# Designing a minibinder against a Hyphomicrobiales cupin

The target was a cupin from Hyphomicrobiales, possibly a single domain of the full protein.

Target sequence: MTSRLAVVELAGEIGALEGHVLRMSKTTIEAGGSYAPHSHAGRPEVIYVLEGIFTDRRGGTETNYGPGEVISMTDGVTHSIANETDEPVTYISVTVRRP

Starting binder sequence: QIRRIRMKKETLEKLKSVLKNSKGLSRDELGSRVQEVFGADPDLAPDDELASDWYNFLSNKKKSKEELVEFLAEIVAFAEAQ

The two are predicted to dock like this:
């Protein structure tokens, strides 16, 4: 489940970012849930974990992140994400993206 | 105010194809096909409400294949109405 918490329209703020927003969201991945591999080209993202364990898989490497830890995705990152535990993982996502 | 979630035509057509062929798919095959479509579209990243709802619905093993097909049909119908 994803809920949008805040959105800033970037047209008129930074001209090079016309057609983009700065979006803050809260996302929960249920126990055993996963997201297919996806690219962050043109969609930089930073994540702050609130609760649970976030699993990031990129380039054959798996890294687990717990509460208070942060993850960054920049151009060139393609990864899958998962919750491999029996409890939900909840995190804050901040991204620049198309609306 | 965030009312316009416009799905790309290519993505919508792929989802419609999965839905049309869903009778011959297992639950796992259906889930994998939809996840591949979502993963190929940067607008349907995990911070998208629709994609997030699908992934969490799929992860709930109490949801049958038929319930997943119904949810996919709702997604397609919503996207076509935009």
């Amino acid at each position: 489940m994803t809920s949008r918490l805040a959105v800033v329209e970037l047209a008129g703020e930074i001209g090079a970012l016309e057609g983009h927003v700065l979006r803050m969201s809260k996302t929960t991945i249920e126990a055993g849930g996963s997201y297919a591999p996806h690219s962050h080209a043109g969609r930089p993202e930073v994540i702050y974990v609130l609760e649970g364990i976030f699993t990031d898989r990129r380039g054959g490497t798996e890294t687990n992140y717990g509460p208070g830890e942060v993850i960054s995705m920049t151009d060139g990152v393609t990864h899958s994400i998962a919750n491999e535990t029996d409890e939900p993982v909840t995190y804050i996502s901040v991204t620049v993206r198309r609306p | 105010q965030i009312r316009r979630i416009r799905m790309k035509k290519e993505t919508l057509e792929k989802l419609k194809s999965v839905l049309k062929n869903s009778k011959g798919l297992s639950r796992d095959e259906l889930g994998s096909r939809v996840q591949e479509v979502f993963g190929a579209d940067p607008d349907l990243a995990p911070d998208d409400e629709l994609a997030s709802d699908w992934y969490n619905f799929l992860s709930n093993k109490k949801k049958s294949k038929e319930e997943l097909v119904e949810f996919l049909a709702e997604i397609v119908a919503f996207a076509e109405a935009q």

All structures and binding effects described here were predicted, and none were measured.

## Trial 1: A45D

With A45D, the design scored far below the parent, the starting binder. Ala45, in the binder's loop between helices 2 and 3, had rested against target Arg43. An aspartate might seem a natural partner for that arginine, but the variant had no reliable predicted binding mode. The site may have had too little room for a carboxylate, which is also costly to strip of water. The mutation was dropped.

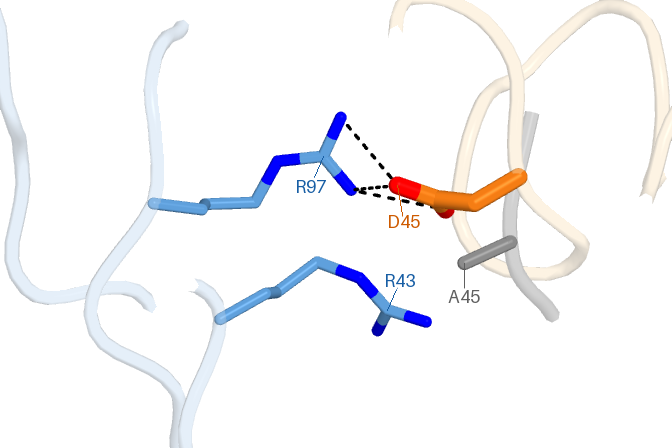
A45D beside target Arg43 and Arg97, with the old side chain in gray, the new one in orange and target residues in blue. Throughout, dashed lines are the polar contacts of just the one model drawn; a bond that most other predictions lack is treated as absent in the text.

## Trial 2: Q35R/A45I

Predicted affinity fell with Q35R/A45I, and the parent was retained. Gln35, on binder helix 2, had hydrogen-bonded to the backbone of target Ser34, while binder Ala45 lay against target Arg43. The variant could not be placed on the target with confidence. The long, charged arginine may have fitted the backbone site poorly, or the branched isoleucine may have crowded the loop, but the two effects could not be separated.

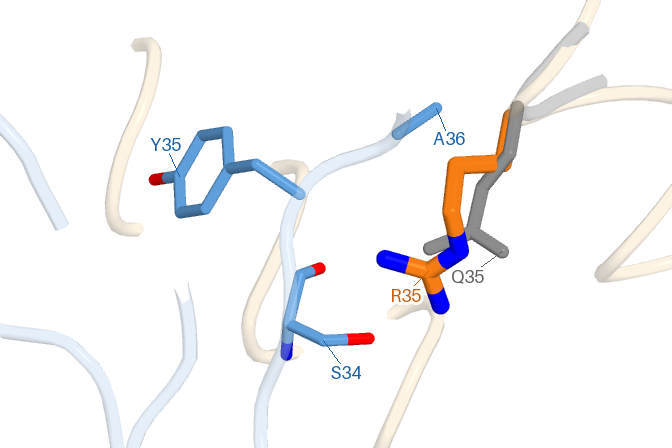
Q35R near target Ser34, Tyr35 and Ala36, with the variant laid onto the parent's pose.

## Trial 3: L58F

L58F scored about level with the parent and was not kept. Neither leucine nor phenylalanine at this position on binder helix 3 made a lasting contact with the target.

Other contacts shifted. Binder Gln35 traded its hydrogen bond to target Ser34 for packing against Ala36, the backbone of binder Asp47 bonded to target Ser25, and binder Arg6 came near the like-charged target Arg98. Packing was lost between binder Pro46 and target Ile81, and between binder Ser52 and target Met1. These changes apparently balanced out.

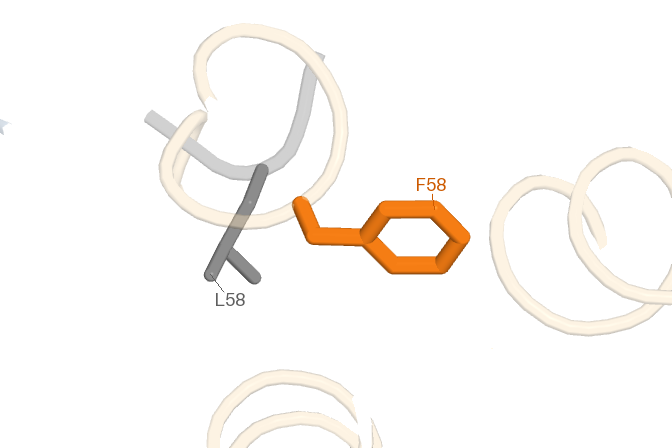
L58F, with the old binder laid onto the new pose and no target residue close enough to draw.

## Trial 4: Y55Q

Y55Q made the modelled interaction much stronger, and the variant became the parent. Tyr55, on binder helix 3, had leaned against Tyr35 in a target strand, and glutamine kept that contact with a slimmer, more flexible side chain.

Binder Gln35 gained a hydrogen bond to the backbone of target Ala36. Meanwhile, binder Ser52 lost its bond to the backbone of target Met1, and binder Asn56 lost those to Thr28 and Glu30. The contacts alone did not explain so large a gain. One possibility is that removing a bulky ring let the helix settle more comfortably against the target.

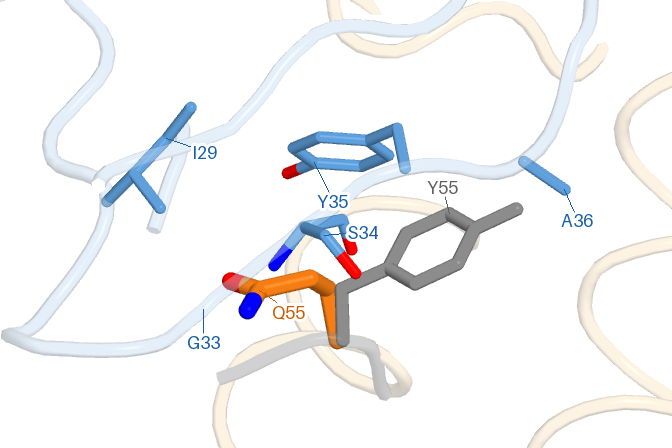
Y55Q with target Tyr35 and the nearby Ile29, Gly33, Ser34 and Ala36.

## Trial 5: D43S/A45V

The predicted effect of D43S/A45V was strongly negative, so neither mutation was carried forward. In the binder loop, Asp43 had formed a salt bridge with target Arg98 and used its backbone to hydrogen-bond to Arg97. Binder Ala45 had sat against target Arg43.

No dependable arrangement of the complex emerged. Serine removed a negative charge facing a basic patch, and valine added branching next to target Arg43. Either could have been responsible, although this was another setback involving a larger residue at binder position 45.

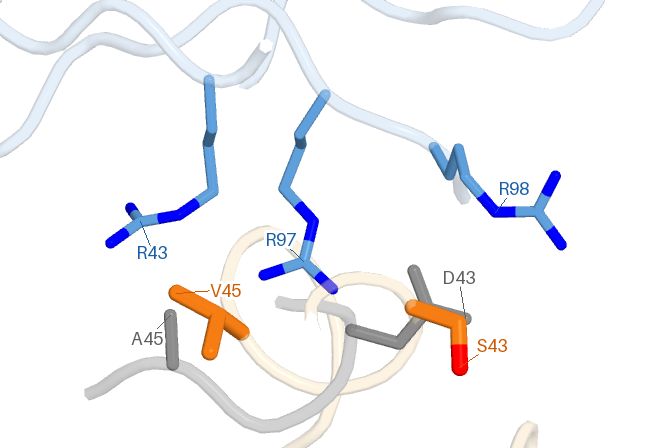
D43S/A45V near target Arg43, Arg97 and Arg98, with the variant laid onto the parent's pose.

## Trial 6: G39A/A45D

G39A/A45D lowered predicted affinity sharply and was discarded. Gly39, on binder helix 2, had only grazed the target loop formed by Pro37, His38 and Ser39, and binder Ala45 had again been in contact with target Arg43. The variant's position on the target was uncertain. Because A45D alone had already been very damaging in the starting design, this pair revealed little about G39A.

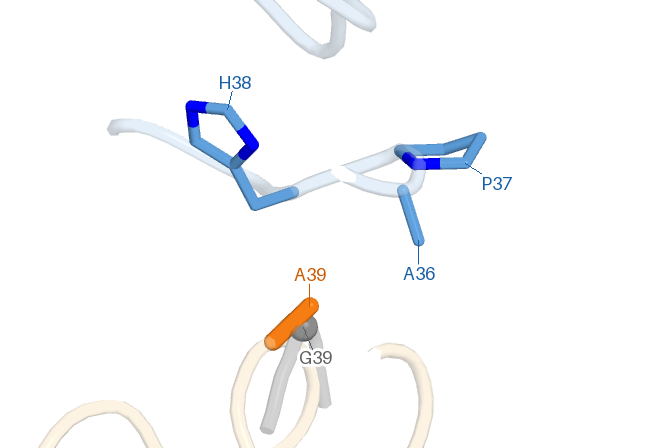
G39A near target Ala36, Pro37 and His38, with the variant laid onto the parent's pose.

## Trial 7: A45D

Tried alone on the parent carrying Y55Q, A45D again scored far lower and was rejected. The fit of binder Ala45 against target Arg43 gave way to a complex that could not be modelled reliably. Seeing this in two backgrounds supported the inference that small size mattered more here than a complementary charge, even with several target arginines nearby.

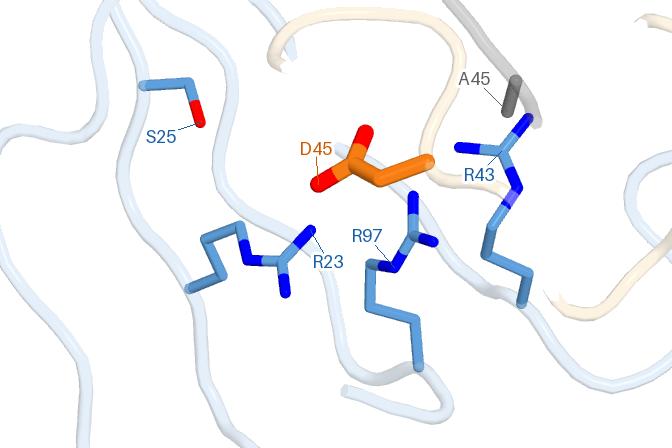
A45D near target Arg23, Ser25, Arg43 and Arg97, with the variant laid onto the parent's pose.

## Trial 8: G39A

With G39A alone, the modelled interaction became much weaker, and the parent stayed as it was. Binder Gly39 had made only glancing contact with target Pro37, His38 and Ser39, yet adding a methyl group left no well-defined binding mode.

Glycine may have allowed helix 2 to approach this target loop closely, or permitted a backbone shape that alanine disfavors. A residue with little direct contact can still be hard to replace.

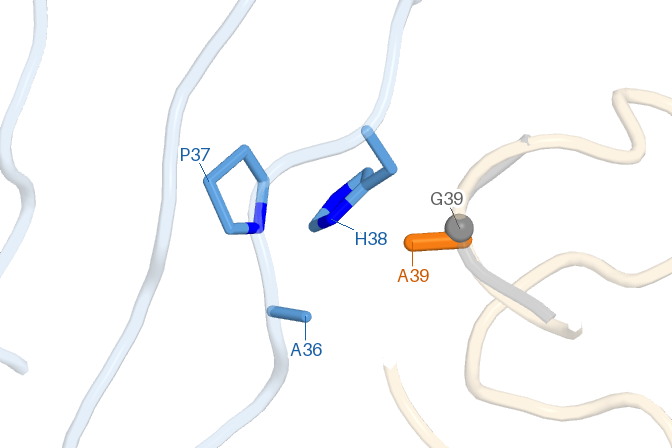
G39A beside target Ala36, Pro37 and His38, with the variant laid onto the parent's pose.

## Trial 9: E36A/N56Q

E36A/N56Q brought a large fall in predicted affinity and was set aside. Glu36, on binder helix 2, had brushed target Ala36, and Asn56, on binder helix 3, had lightly touched target Met1 and Glu30. The variant found no convincing placement. One mutation removed a charge and the other lengthened an amide side chain, but such faint original contacts did not show which was to blame.

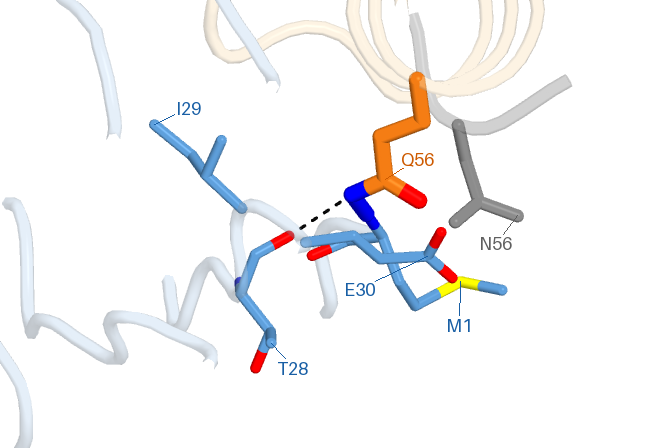
N56Q with target Met1, Thr28, Ile29 and Glu30.

## Trial 10: V18I

V18I left predicted affinity essentially unchanged and was not adopted. This position on binder helix 1 had no persistent target contact with either side chain. Binder Arg6 picked up a hydrogen bond to the backbone of target Pro99, without a clear benefit. The result was consistent with a conservative hydrophobic swap away from the interface.

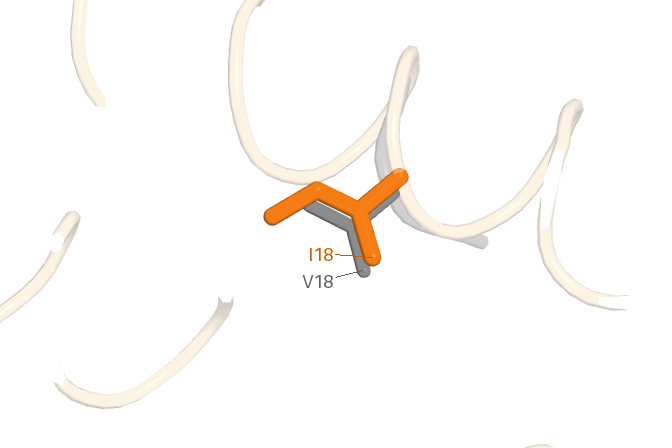
V18I, with no target residue close enough to draw.

## Trial 11: P42E/A51I

P42E/A51I scored above the parent, and both mutations were carried forward. Pro42, in the binder loop, had skimmed target Arg43 and Arg97, whereas the glutamate made no stable contact. On binder helix 3, Ala51 had scarcely reached target Tyr35, and the larger isoleucine now packed against it.

Binder Asp48 gained salt bridges with target Arg23 and Arg97, and binder Gln55 came to rest against target Gly33. Three contacts disappeared: binder Gln35 with the backbone of target Ala36, binder Pro46 with target Ile81, and the salt bridge from binder Asp47 to target Arg43.

Isoleucine may have helped by covering the aromatic ring, while replacing proline may have freed the loop to present Asp48. Neither mutation was tested alone, so the credit belonged to the pair.

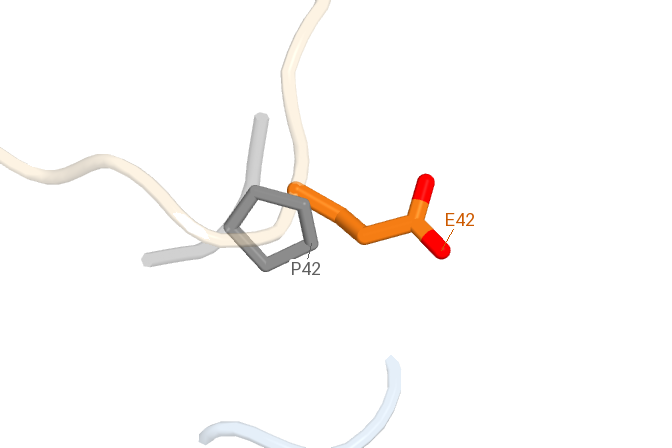
P42E, with no target residue close enough to draw.

## Trial 12: R6Q/S52I

The design carrying R6Q/S52I scored far below the parent and went no further. Arg6, in a loop near the binder's N-terminus, had been in marginal contact with target Arg98 and Pro99. Ser52, on binder helix 3, had nestled against target Met1 and Thr2, hydrogen-bonding to both the backbone and the side chain of Thr2.

The modelled complex was no longer trustworthy. Isoleucine is bulkier than serine and has no hydroxyl, which made S52I the likelier cause, although a contribution from R6Q could not be excluded.

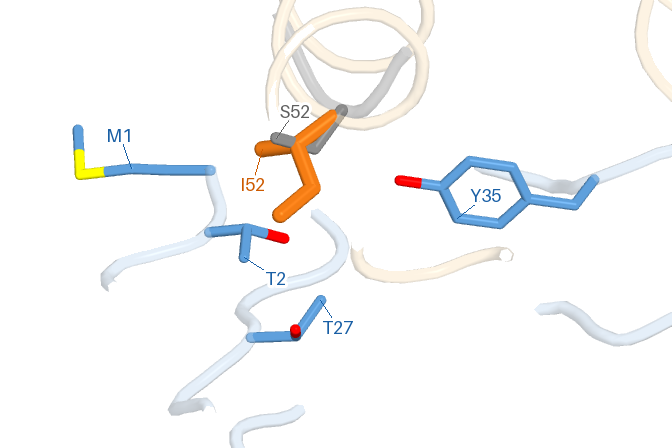
S52I near target Met1, Thr2, Thr27 and Tyr35, with the variant laid onto the parent's pose.

## Trial 13: N56Q

On its own, N56Q had a large negative predicted effect and was not retained. Like the asparagine, glutamine at binder position 56 made only faint contact with target Met1 and Glu30.

Binder Gln35 exchanged its bond to the backbone of target Ser34 for packing against Ala36. Binder Ser52 swapped packing against target Met1 for a bond to its backbone, and binder Gln55 lost contact with target Gly33. The longer amide may have disturbed the interface without finding a partner, though these shifts hardly explained the size of the loss. N56Q could also have accounted for the result of trial 9.

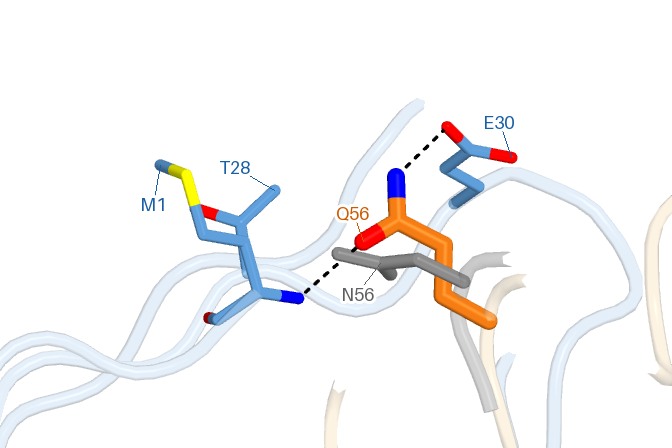
N56Q beside target Met1, Thr28 and Glu30.

## Trial 14: E36I

E36I made no appreciable difference to the modelled interaction, so the parent was kept. Glutamate and isoleucine at this site on binder helix 2 both just brushed target Ala36, and no other contacts changed. The negative charge therefore appeared dispensable, which pointed further toward N56Q as the problem in trial 9, although E36A itself was never isolated.

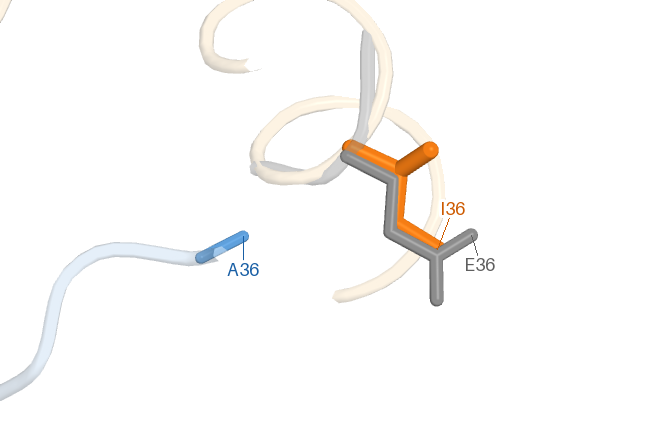
E36I beside target Ala36.

## Trial 15: N56H

Predicted affinity rose with N56H, and the variant became the parent. Where binder Asn56 had only grazed target Met1 and Glu30, histidine packed against both and hydrogen-bonded to Glu30. The only contact lost was between binder Gln55 and target Gly33.

The imidazole ring offers a flat packing surface and a hydrogen-bond donor in one fairly rigid group. That combination probably suited a methionine and a glutamate better than the flexible amide of glutamine, which had added length without improving either contact.

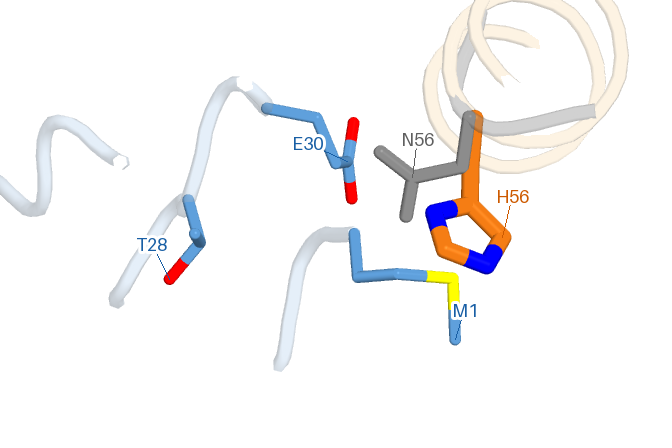
N56H beside target Met1, Thr28 and Glu30.

## Trial 16: I2A/R3Q

The predicted effect of I2A/R3Q was roughly neutral, and neither mutation was kept. Both lay in the binder's N-terminal loop. Position 2 made slight contact with target Arg4 as either isoleucine or alanine, and position 3 had no regular partner before or after. Binder Ser59 took up packing against target Glu30 as binder His56 lost it. These terminal side chains seemed to contribute little.

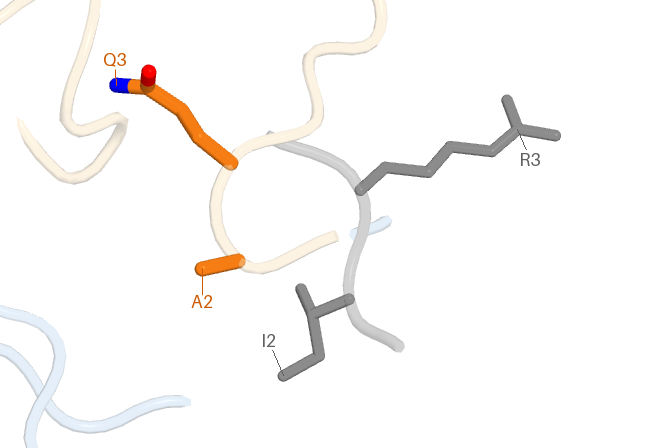
I2A/R3Q, with the old binder laid onto the new pose and no target residue close enough to draw.

## Final design

The best design came from trial 15 and carried P42E/A51I/Y55Q/N56H. It scored far above the starting binder, and its interface was predicted with confidence.

Final binder sequence: QIRRIRMKKETLEKLKSVLKNSKGLSRDELGSRVQEVFGADEDLAPDDELISDWQHFLSNKKKSKEELVEFLAEIVAFAEAQ

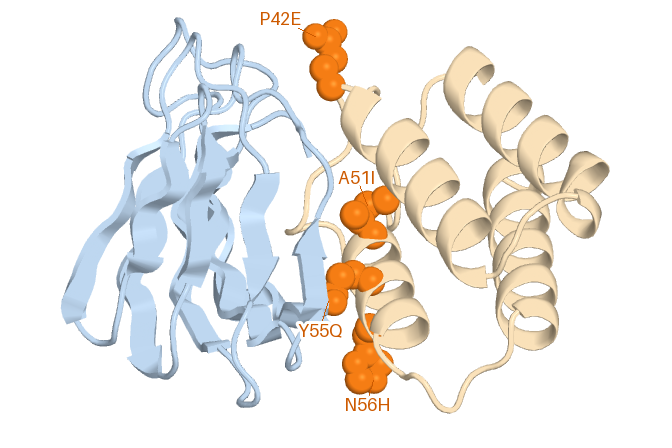
The whole final complex, with the target in pale blue, the binder in pale orange and the side chains that differ from the start as orange spheres.

## What this target wants from a binder

The predictions favored an acidic binder loop facing the target's arginines. Binder Asp47 and Asp48 formed salt bridges with target Arg23 and Arg97, and the backbone of binder Asp43 also bonded to Arg97. Binder Pro46 lay against target Tyr35 and His38, with its backbone bonded to Thr2. On helix 2, binder Gln35 supplied a hydrogen bond to the backbone of target Ser34.

Along binder helix 3, the models preferred glutamine over tyrosine at position 55, against target Tyr35. Hydrophobic Ile51 shared that ring, although its benefit was seen only together with P42E. A small hydroxyl at binder position 52 suited target Thr2, and histidine at binder position 56 suited target Met1 and Glu30.

The predictions argued against enlarging binder Gly39 or Ala45, even to add a complementary charge at the latter, and against glutamine at position 56. Replacing binder Gln35, Asp43 or Ser52 also looked risky, but that evidence came only from double mutations. The substitutions tried at binder positions 2, 3, 18 and 58, like isoleucine at 36, offered no predicted gain.